The target was a DUF2147 domain-containing protein from unclassified Candidatus Rokubacteria, possibly a single domain of it: MSMIGASLVVLLGLTAGSAQQPTVDGTWEGTWATGGSRGGLVLRLTQSGERVWGTYDVDGGPAGTLRGLLVKGTLKDDDLTLAGHGRTLFEGRVRGETIVGSYRATKTFKEFYVRRR

The starting design was a 94-residue helical minibinder: SEEDEEIEEEMRYIVNELKKIFGSKQAESLYLLAKHRSNSALEAAENFLNYLKDALDILEWMGGGGRLRKAIKRLKRLIERLRAWLERIRRRRQ

Computed backbone of the complex, before any changes:
């Protein structure tokens, strides 16, 4: 297969696939913020159908650095919901290579923003 | 109190054993979260064990292999024994 032929297949795939379902597989890195505080957030997610699971790391919060905390949940259309330990809840919207939403792990809501690494 | 120190020592021992078994900092993070959300050693231990059970339920939900399932079963039995111990302490304290 020529380099020109392979390039055409990729281009046609992009134009034909404008309505394809988002996938959240992969590592997403970014930040959380609330009030005057902010910190790091990493989501490492695996998806099968509507089921999503994985881990998160969070730093800069009152509990310090937390790593490898498990989450599970769903992706329905672009709406991602992940439940973790102790009523921890992520609710976000997937838009291309970003996920933006809210996260509750303690008493306050935090906004979060992550991008695919 | 001396009993609170015993509770904390037992939870620390469990955290250290989980590091050896699973090779991750997840147990440390769960314990830190439990302590942050708690006002006493007893409450921190209870929350930690609940969070550990939640982690095990997530791992079962993911569908692990035989060795992982065996480790999960053993940990669930340990959690049950420790909860009974903590419940006896709670009842004495009212």
């Amino acid at each position: 297969m020529s380099m020109i032929g392979a390039s055409l297949v990729v281009l046609l795939g992009l134009t034909a696939g404008s309505a394809q379902q988002p996938t959240v597989d992969g590592t997403w890195e970014g930040t959380w913020a609330t009030g005057g505080s902010r910190g790091g957030l990493v989501l490492r997610l695996t998806q099968s159908g509507e089921r999503v699971w994985g881990t998160y790391d969070v730093d800069g919060g009152p509990a310090g650095t937390l790593r490898g905390l498990l989450v599970k949940g769903t992706l329905k259309d672009d709406d991602l919901t992940l439940a973790g330990h102790g009523r921890t809840l992520f609710e976000g919207r997937v838009r291309g290579e970003t996920i933006v939403g809210s996260y509750r792990a303690t008493k306050t809501f935090k906004e979060f923003y992550v991008r695919r690494r | 109190s001396e009993e609170d120190e015993e509770i904390e020592e037992e939870m620390r021992y469990i955290v250290n054993e989980l590091k050896k078994i699973f090779g991750s900092k997840q147990a440390e993070s769960l314990y830190l979260l439990a302590k942050h959300r708690s006002n006493s050693a007893l409450e921190a231990a209870e929350n930690f064990l609940n969070y550990l059970k939640d982690a095990l339920d997530i791992l079962e939900w993911m569908g692990g292999g035989g060795r992982l399932r065996k480790a999960i079963k053993r940990l669930k039995r340990l959690i049950e024994r420790l909860r009974a111990w903590l419940e006896r302490i709670r009842r004495r304290r009212q």

The binder's second and third helices lay across the target's strands at Arg51 to Trp53, Leu66 to Lys72 and His85, and reached loops at Pro62, Ala63, Gly86 and Ala105. All structures and mutational effects were inferred by computational prediction, not measured. Every mutation was in the binder, and each mutant was compared with the template, the best design up to that point.

## Arg37 to Lys

Arg37, in helix 2, hydrogen-bonded to the backbone of target Gly86 and Ala105. Its replacement by Lys was predicted to weaken binding greatly, and no reliable complex emerged. Lysine kept the charge but probably could not bridge the loops as the branched guanidinium group had.

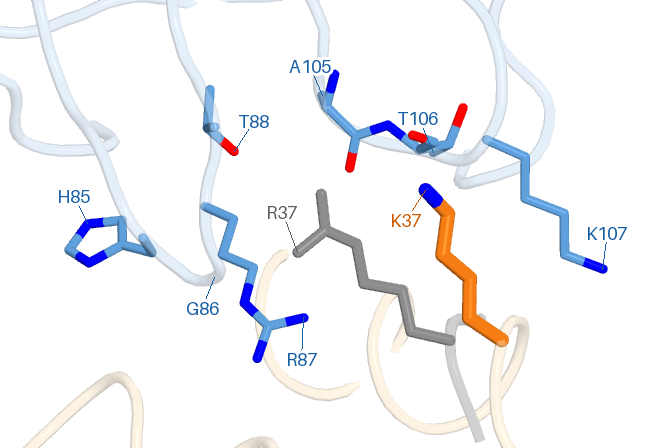
Arg37 to Lys, overlaid on the earlier pose near target Gly86 and Ala105, with the old side chain gray, the new orange and target residues blue. Here and below, any dashes link polar atoms that lie close in one sampled model; the text counts only contacts that most of the models share.

## Lys25 to Glu

Lys25, in helix 2, only grazed target Arg67. The Glu mutant outperformed the template in silico by a wide margin and replaced it. Glu25 lay against Arg67 and formed a salt bridge, so the gain plausibly came from turning repulsion into attraction.

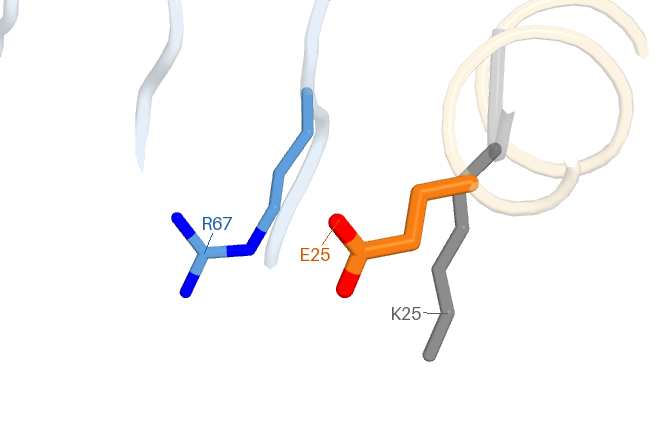
Lys25 to Glu beside target Arg67.

## Glu25 to Lys, Leu32 to Ile, Tyr51 to Ser

These mutations replaced the partners of target Arg67 (Glu25), Leu66 (Leu32), and His85 and Gly86 (Tyr51, in helix 3). Together they were predicted to destabilize the complex severely, leaving its geometry uncertain. Restored repulsion and loss of the aromatic ring were both possible causes.

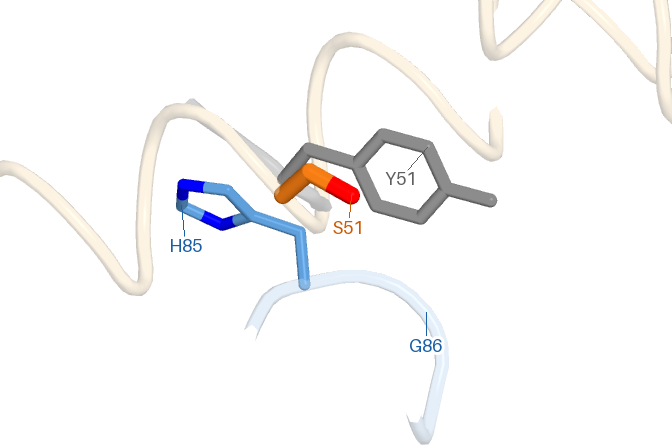
Tyr51 to Ser, overlaid on the earlier pose near target His85 and Gly86.

## Tyr51 to Asn

Tyr51 rested on target His85 and Gly86, its backbone hydrogen-bonding to His85. With Asn here, the design underperformed badly in silico. The shorter side chain hardly reached either residue, suggesting that the ring had supplied important packing.

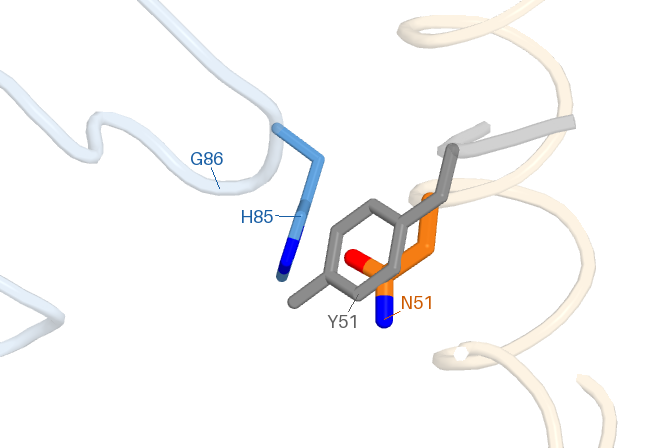
Tyr51 to Asn beside target His85 and Gly86.

## Ala55 to Ser

Ala55, in helix 3, made marginal contact with target Leu70 and His85. Ser was predicted to strengthen binding greatly and was carried forward. It only brushed Leu70, but helix 2 resettled: Leu30 moved from target His85 to Leu69, Leu33 met His85, and His36 met Thr106, while the Glu25 salt bridge disappeared. The serine's own contacts did not explain the gain.

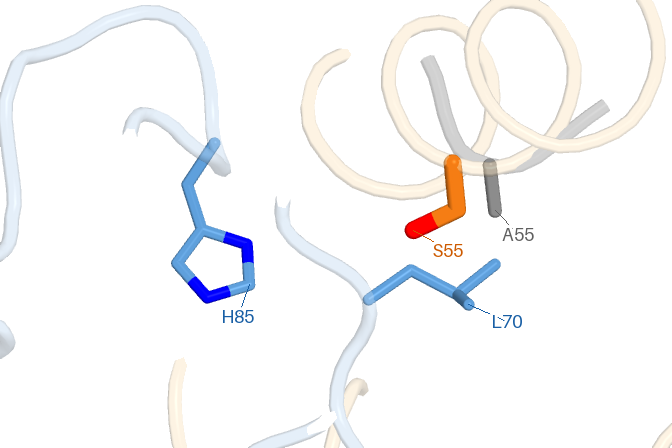
Ala55 to Ser near target Leu70 and His85.

## Leu33 to Lys

Leu33, in helix 2, sat against target Leu66 and His85. Lys was predicted to destabilize the complex strongly, and the binder could not be placed with confidence. A charged amine was probably ill suited to this largely nonpolar patch.

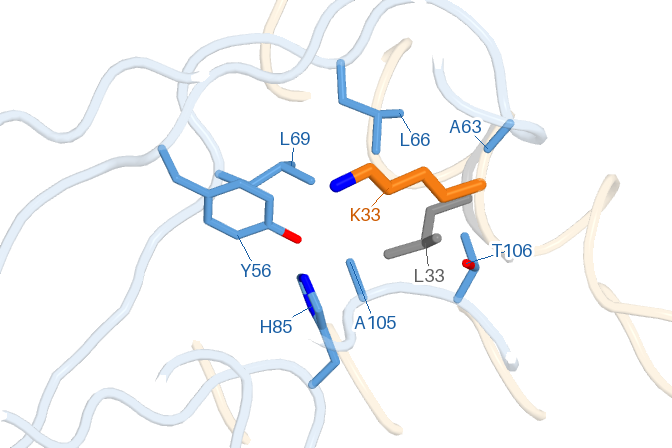
Leu33 to Lys, overlaid on the earlier pose near target Leu66 and His85.

## Ala84 to Arg

Ala84, in helix 4, had no persistent contact with the target. The Arg mutant performed about equally in silico and was not retained. Arginine also stayed clear of the interface, which likely explained its neutrality.

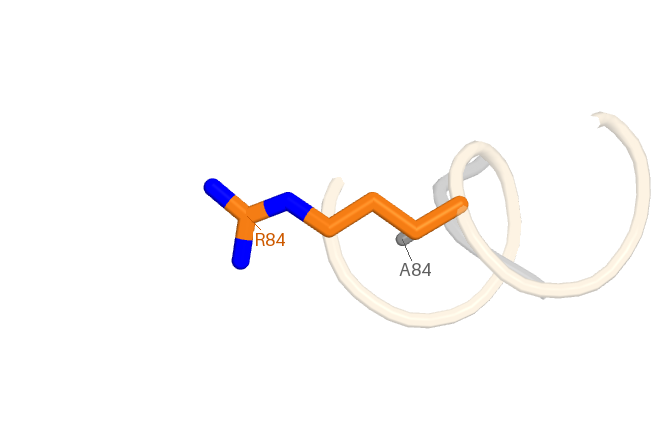
Ala84 to Arg, with no target residue close enough to draw.

## Tyr51 to Asn with Ser55

In the current template, Tyr51 leaned on target His85. Asn was predicted to weaken binding sharply here too. It still touched His85, but binder His36 and Arg37 both lost contact with target Thr106. A small amide apparently could not support the interface as the ring did.

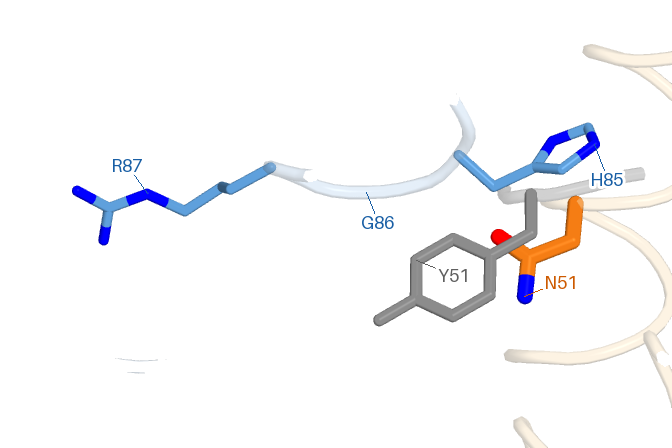
Tyr51 to Asn near target His85, Gly86 and Arg87.

## Glu25 to Arg, Tyr51 to Trp, Leu59 to Arg

The original residues touched target Arg67, His85 and Leu70, respectively. The triple mutant heavily underperformed the template in silico. Trp51 covered His85 and Gly86, but Arg25 put a positive charge beside Arg67, and Arg59 lost hold of Leu70. Repulsion and lost hydrophobic contact were plausible causes, and tryptophan's own effect remained unknown.

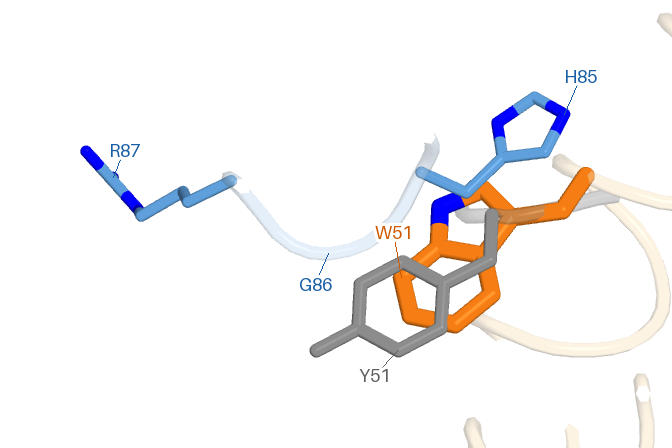
Tyr51 to Trp near target His85, Gly86 and Arg87.

## Gln26 to Ala, Arg37 to Glu, Trp61 to Phe

Gln26 lay on target Gly68, and Trp61, in helix 3, on Arg51, Trp53 and Lys72. Arg37 now hydrogen-bonded to the backbone of target Thr106, close to the like-charged Arg87. The combination was predicted to stabilize the complex and became the template. Ala26 and Phe61 preserved their predecessors' contacts, Glu37 formed a salt bridge with Arg87, and Tyr51 hydrogen-bonded to that arginine. Charge reversal offered a likely explanation, although no mutant isolated it.

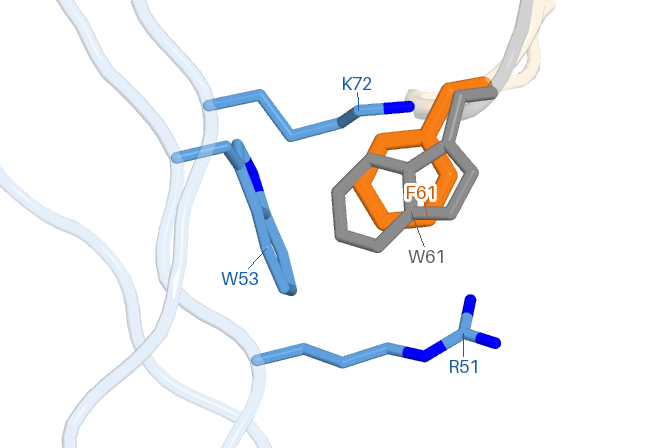
Trp61 to Phe among target Arg51, Trp53 and Lys72.

## Phe22 to Asp, Ser29 to Asn, His36 to Asp

Phe22, in helix 1, contacted target Leu70, and His36 contacted Pro62 and Ala63. Ser29 nestled against target Leu66 and Leu69 and hydrogen-bonded to the Arg67 backbone. Mutating all three was predicted to weaken binding. The binder shifted, Asp22 left Leu70, and Asn29 kept the hydrogen bond but lost Leu69, while Asp36 retained its loop contacts. Poorer coverage of the target's leucines may have been responsible.

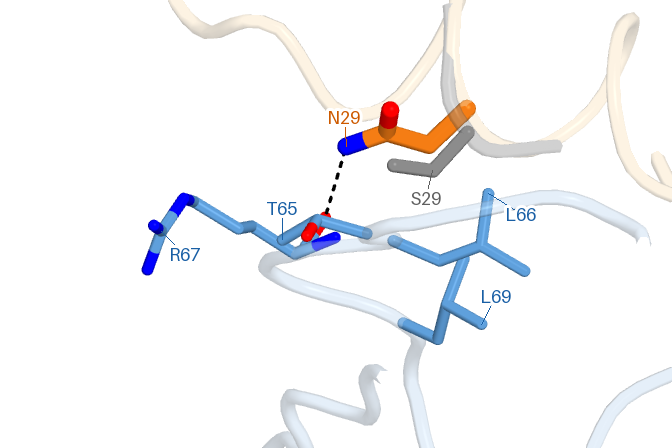
Ser29 to Asn beside target Leu66, Arg67 and Leu69.

## Leu33 to Lys with Glu37

Leu33 still contacted target Leu66 and His85. The Lys mutant again underperformed in silico, though less drastically. Lysine reached both residues and Glu25 regained its salt bridge, but Glu37 and Tyr51 lost their bonds to target Arg87. The added positive charge may have disturbed that polar network.

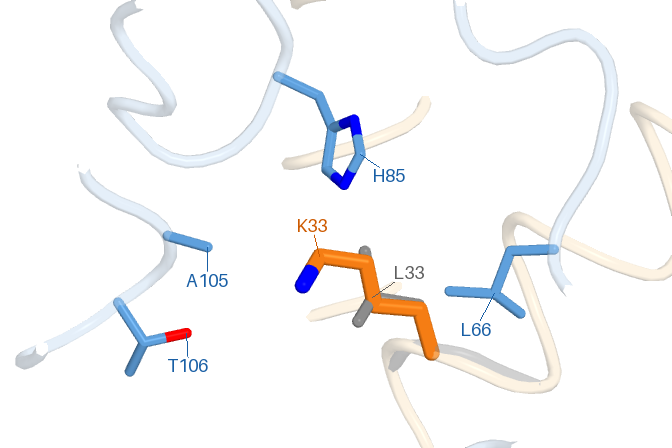
Leu33 to Lys near target Leu66 and His85, with the old binder overlaid on the new pose.

## Glu25 to Lys, Ser29 to Leu, Leu30 to Val

These helix 2 residues lined the target strand, Glu25 at Arg67, Ser29 along Leu66 to Leu69, and Leu30 at Leu69. The mutations were predicted to destabilize the complex profoundly, and no dependable binding mode was found. Charge repulsion and a bulky residue without serine's hydroxyl could each have contributed.

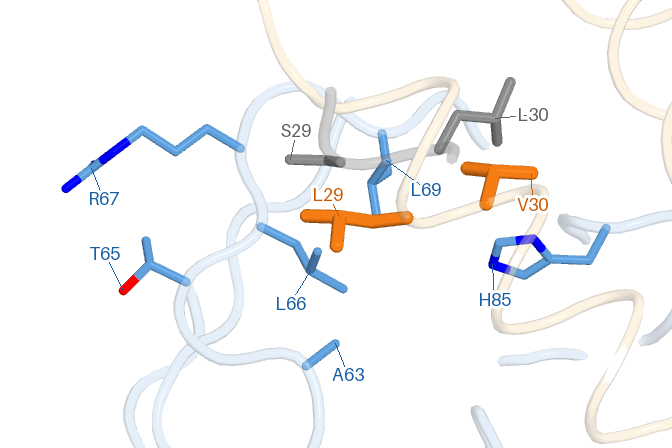
Ser29 to Leu and Leu30 to Val near target Leu66, Arg67 and Leu69.

## Ser29 to Asn, Asp54 to Pro, Phe61 to Ile

Ser29 held the same strand, Asp54 in helix 3 hydrogen-bonded to the backbone of target His85, and Phe61 contacted target Arg51, Trp53 and Lys72. A large loss of binding was predicted. Asn29 again missed Leu69, Pro54 touched only Gly86, and Ile61 only Lys72. Proline may also have distorted the helix, but the effects could not be separated.

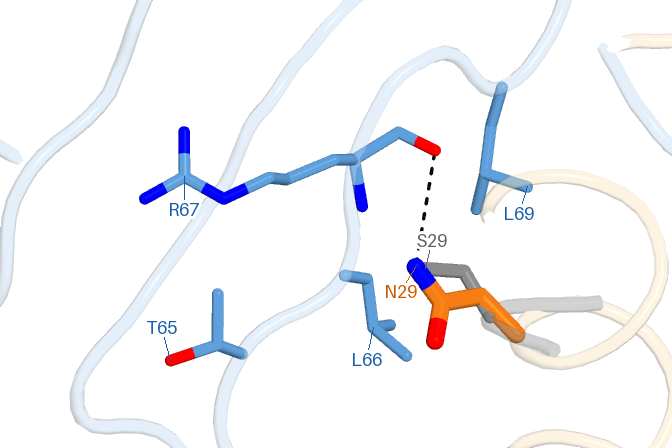
Ser29 to Asn near target Thr65, Leu66, Arg67 and Leu69.

## Ile58 to Ala

Ile58, in helix 3, spanned target Leu70, Val71 and Lys72. Truncation to Ala was predicted to weaken binding. Only the Leu70 contact survived, implying that a methyl group was too small to cover this hydrophobic stretch.

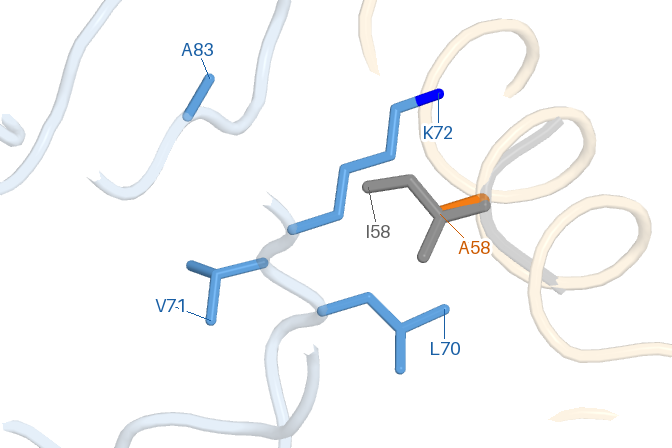
Ile58 to Ala beside target Leu70, Val71 and Lys72.

## Leu33 to Val

Leu33, lying against target Leu66 and His85, was changed to Val. Predicted binding was essentially unchanged, and the template was kept. Valine lost His85 but retained Leu66, suggesting that nonpolar character mattered more here than length.

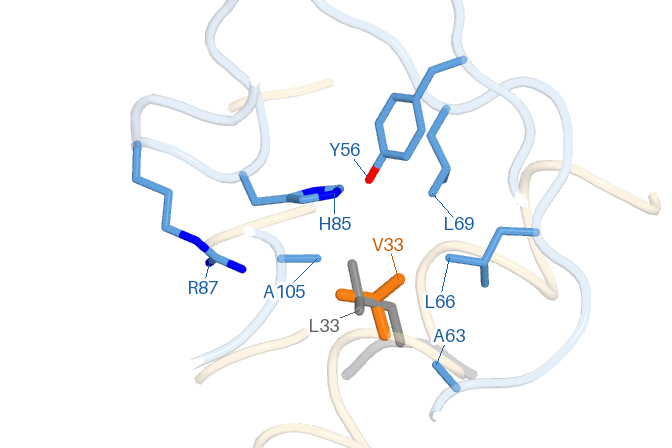
Leu33 to Val near target Leu66 and His85.

## Lys76 to Glu

Lys76, in helix 4, made no lasting contact with the target. The Glu mutant outperformed the template in silico and was adopted. Glu76 also remained outside the interface. Elsewhere, Leu30 gained target His85 and Tyr51 gained Gly86, Leu33 lost its contacts, and Glu37 traded its salt bridge for packing on Thr106. No direct contact explained the gain, although a less positive binder may have suited this basic site.

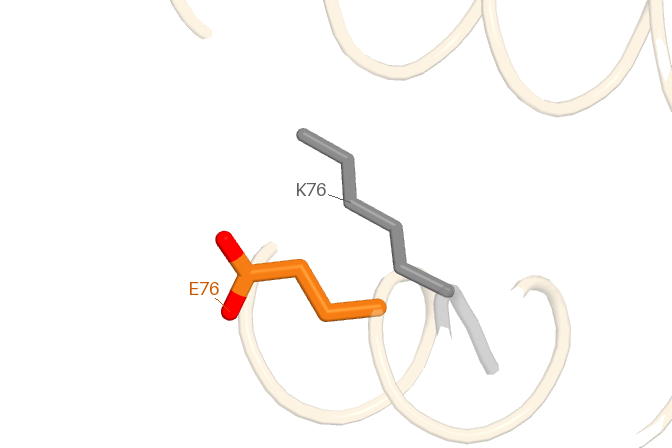
Lys76 to Glu, with no target residue close enough to draw.

## Phe61 to Leu

Phe61 lay against target Arg51, Trp53 and Lys72, its backbone hydrogen-bonding to Arg51. Leu was predicted to destabilize the complex. It lost Trp53 and the hydrogen bond, and binder Phe22 and Asp54 also gave up contacts. As isoleucine had likewise missed Trp53, an aromatic ring seemed necessary to reach it.

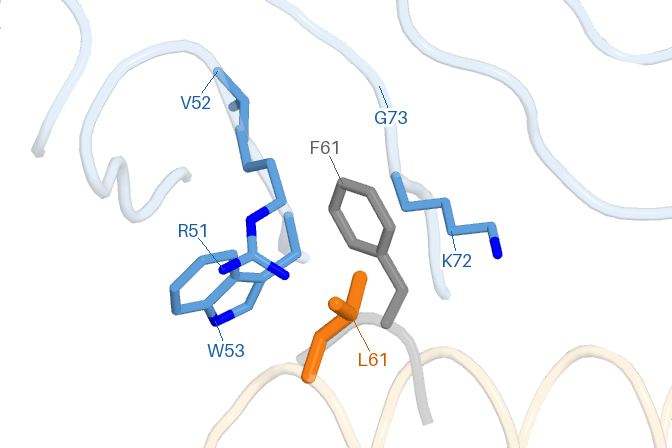
Phe61 to Leu among target Arg51, Trp53 and Lys72.

## The resulting design

The best design carried Lys25 to Glu, Gln26 to Ala, Arg37 to Glu, Ala55 to Ser, Trp61 to Phe and Lys76 to Glu: SEEDEEIEEEMRYIVNELKKIFGSEAAESLYLLAKHESNSALEAAENFLNYLKDSLDILEFMGGGGRLRKAIKRLERLIERLRAWLERIRRRRQ

It far outperformed the starting design in silico, with a confidently predicted interface in which Glu25 paired with target Arg67 and Ser55 hydrogen-bonded to target His85.

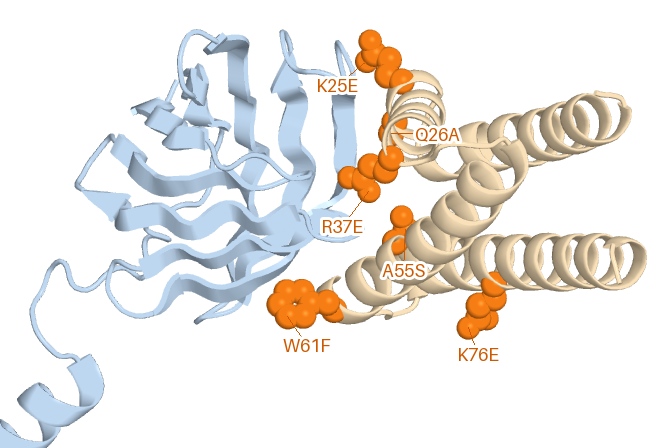
The final complex, with the target pale blue, the binder pale orange and side chains that differ from the start as orange spheres.

The predictions favored a binder that covered the target's hydrophobic strands and complemented its positive charges. On helix 3, this meant tyrosine at position 51 against target His85, serine at 55 nearby, a bulky hydrophobic residue at 58 over target Leu70 to Lys72, and an aromatic ring at 61 against target Trp53. On helix 2, it meant an acid at 25 facing target Arg67 and a nonpolar residue at 33. Ser29 against the target backbone and Glu37 near the target's loops also appeared suitable, though only tested in combinations, and Glu76 helped from a distance. The predictions disfavored positive charge at 25, lysine at 33 or 37, small side chains at 51 or 58, and aliphatic residues at 61.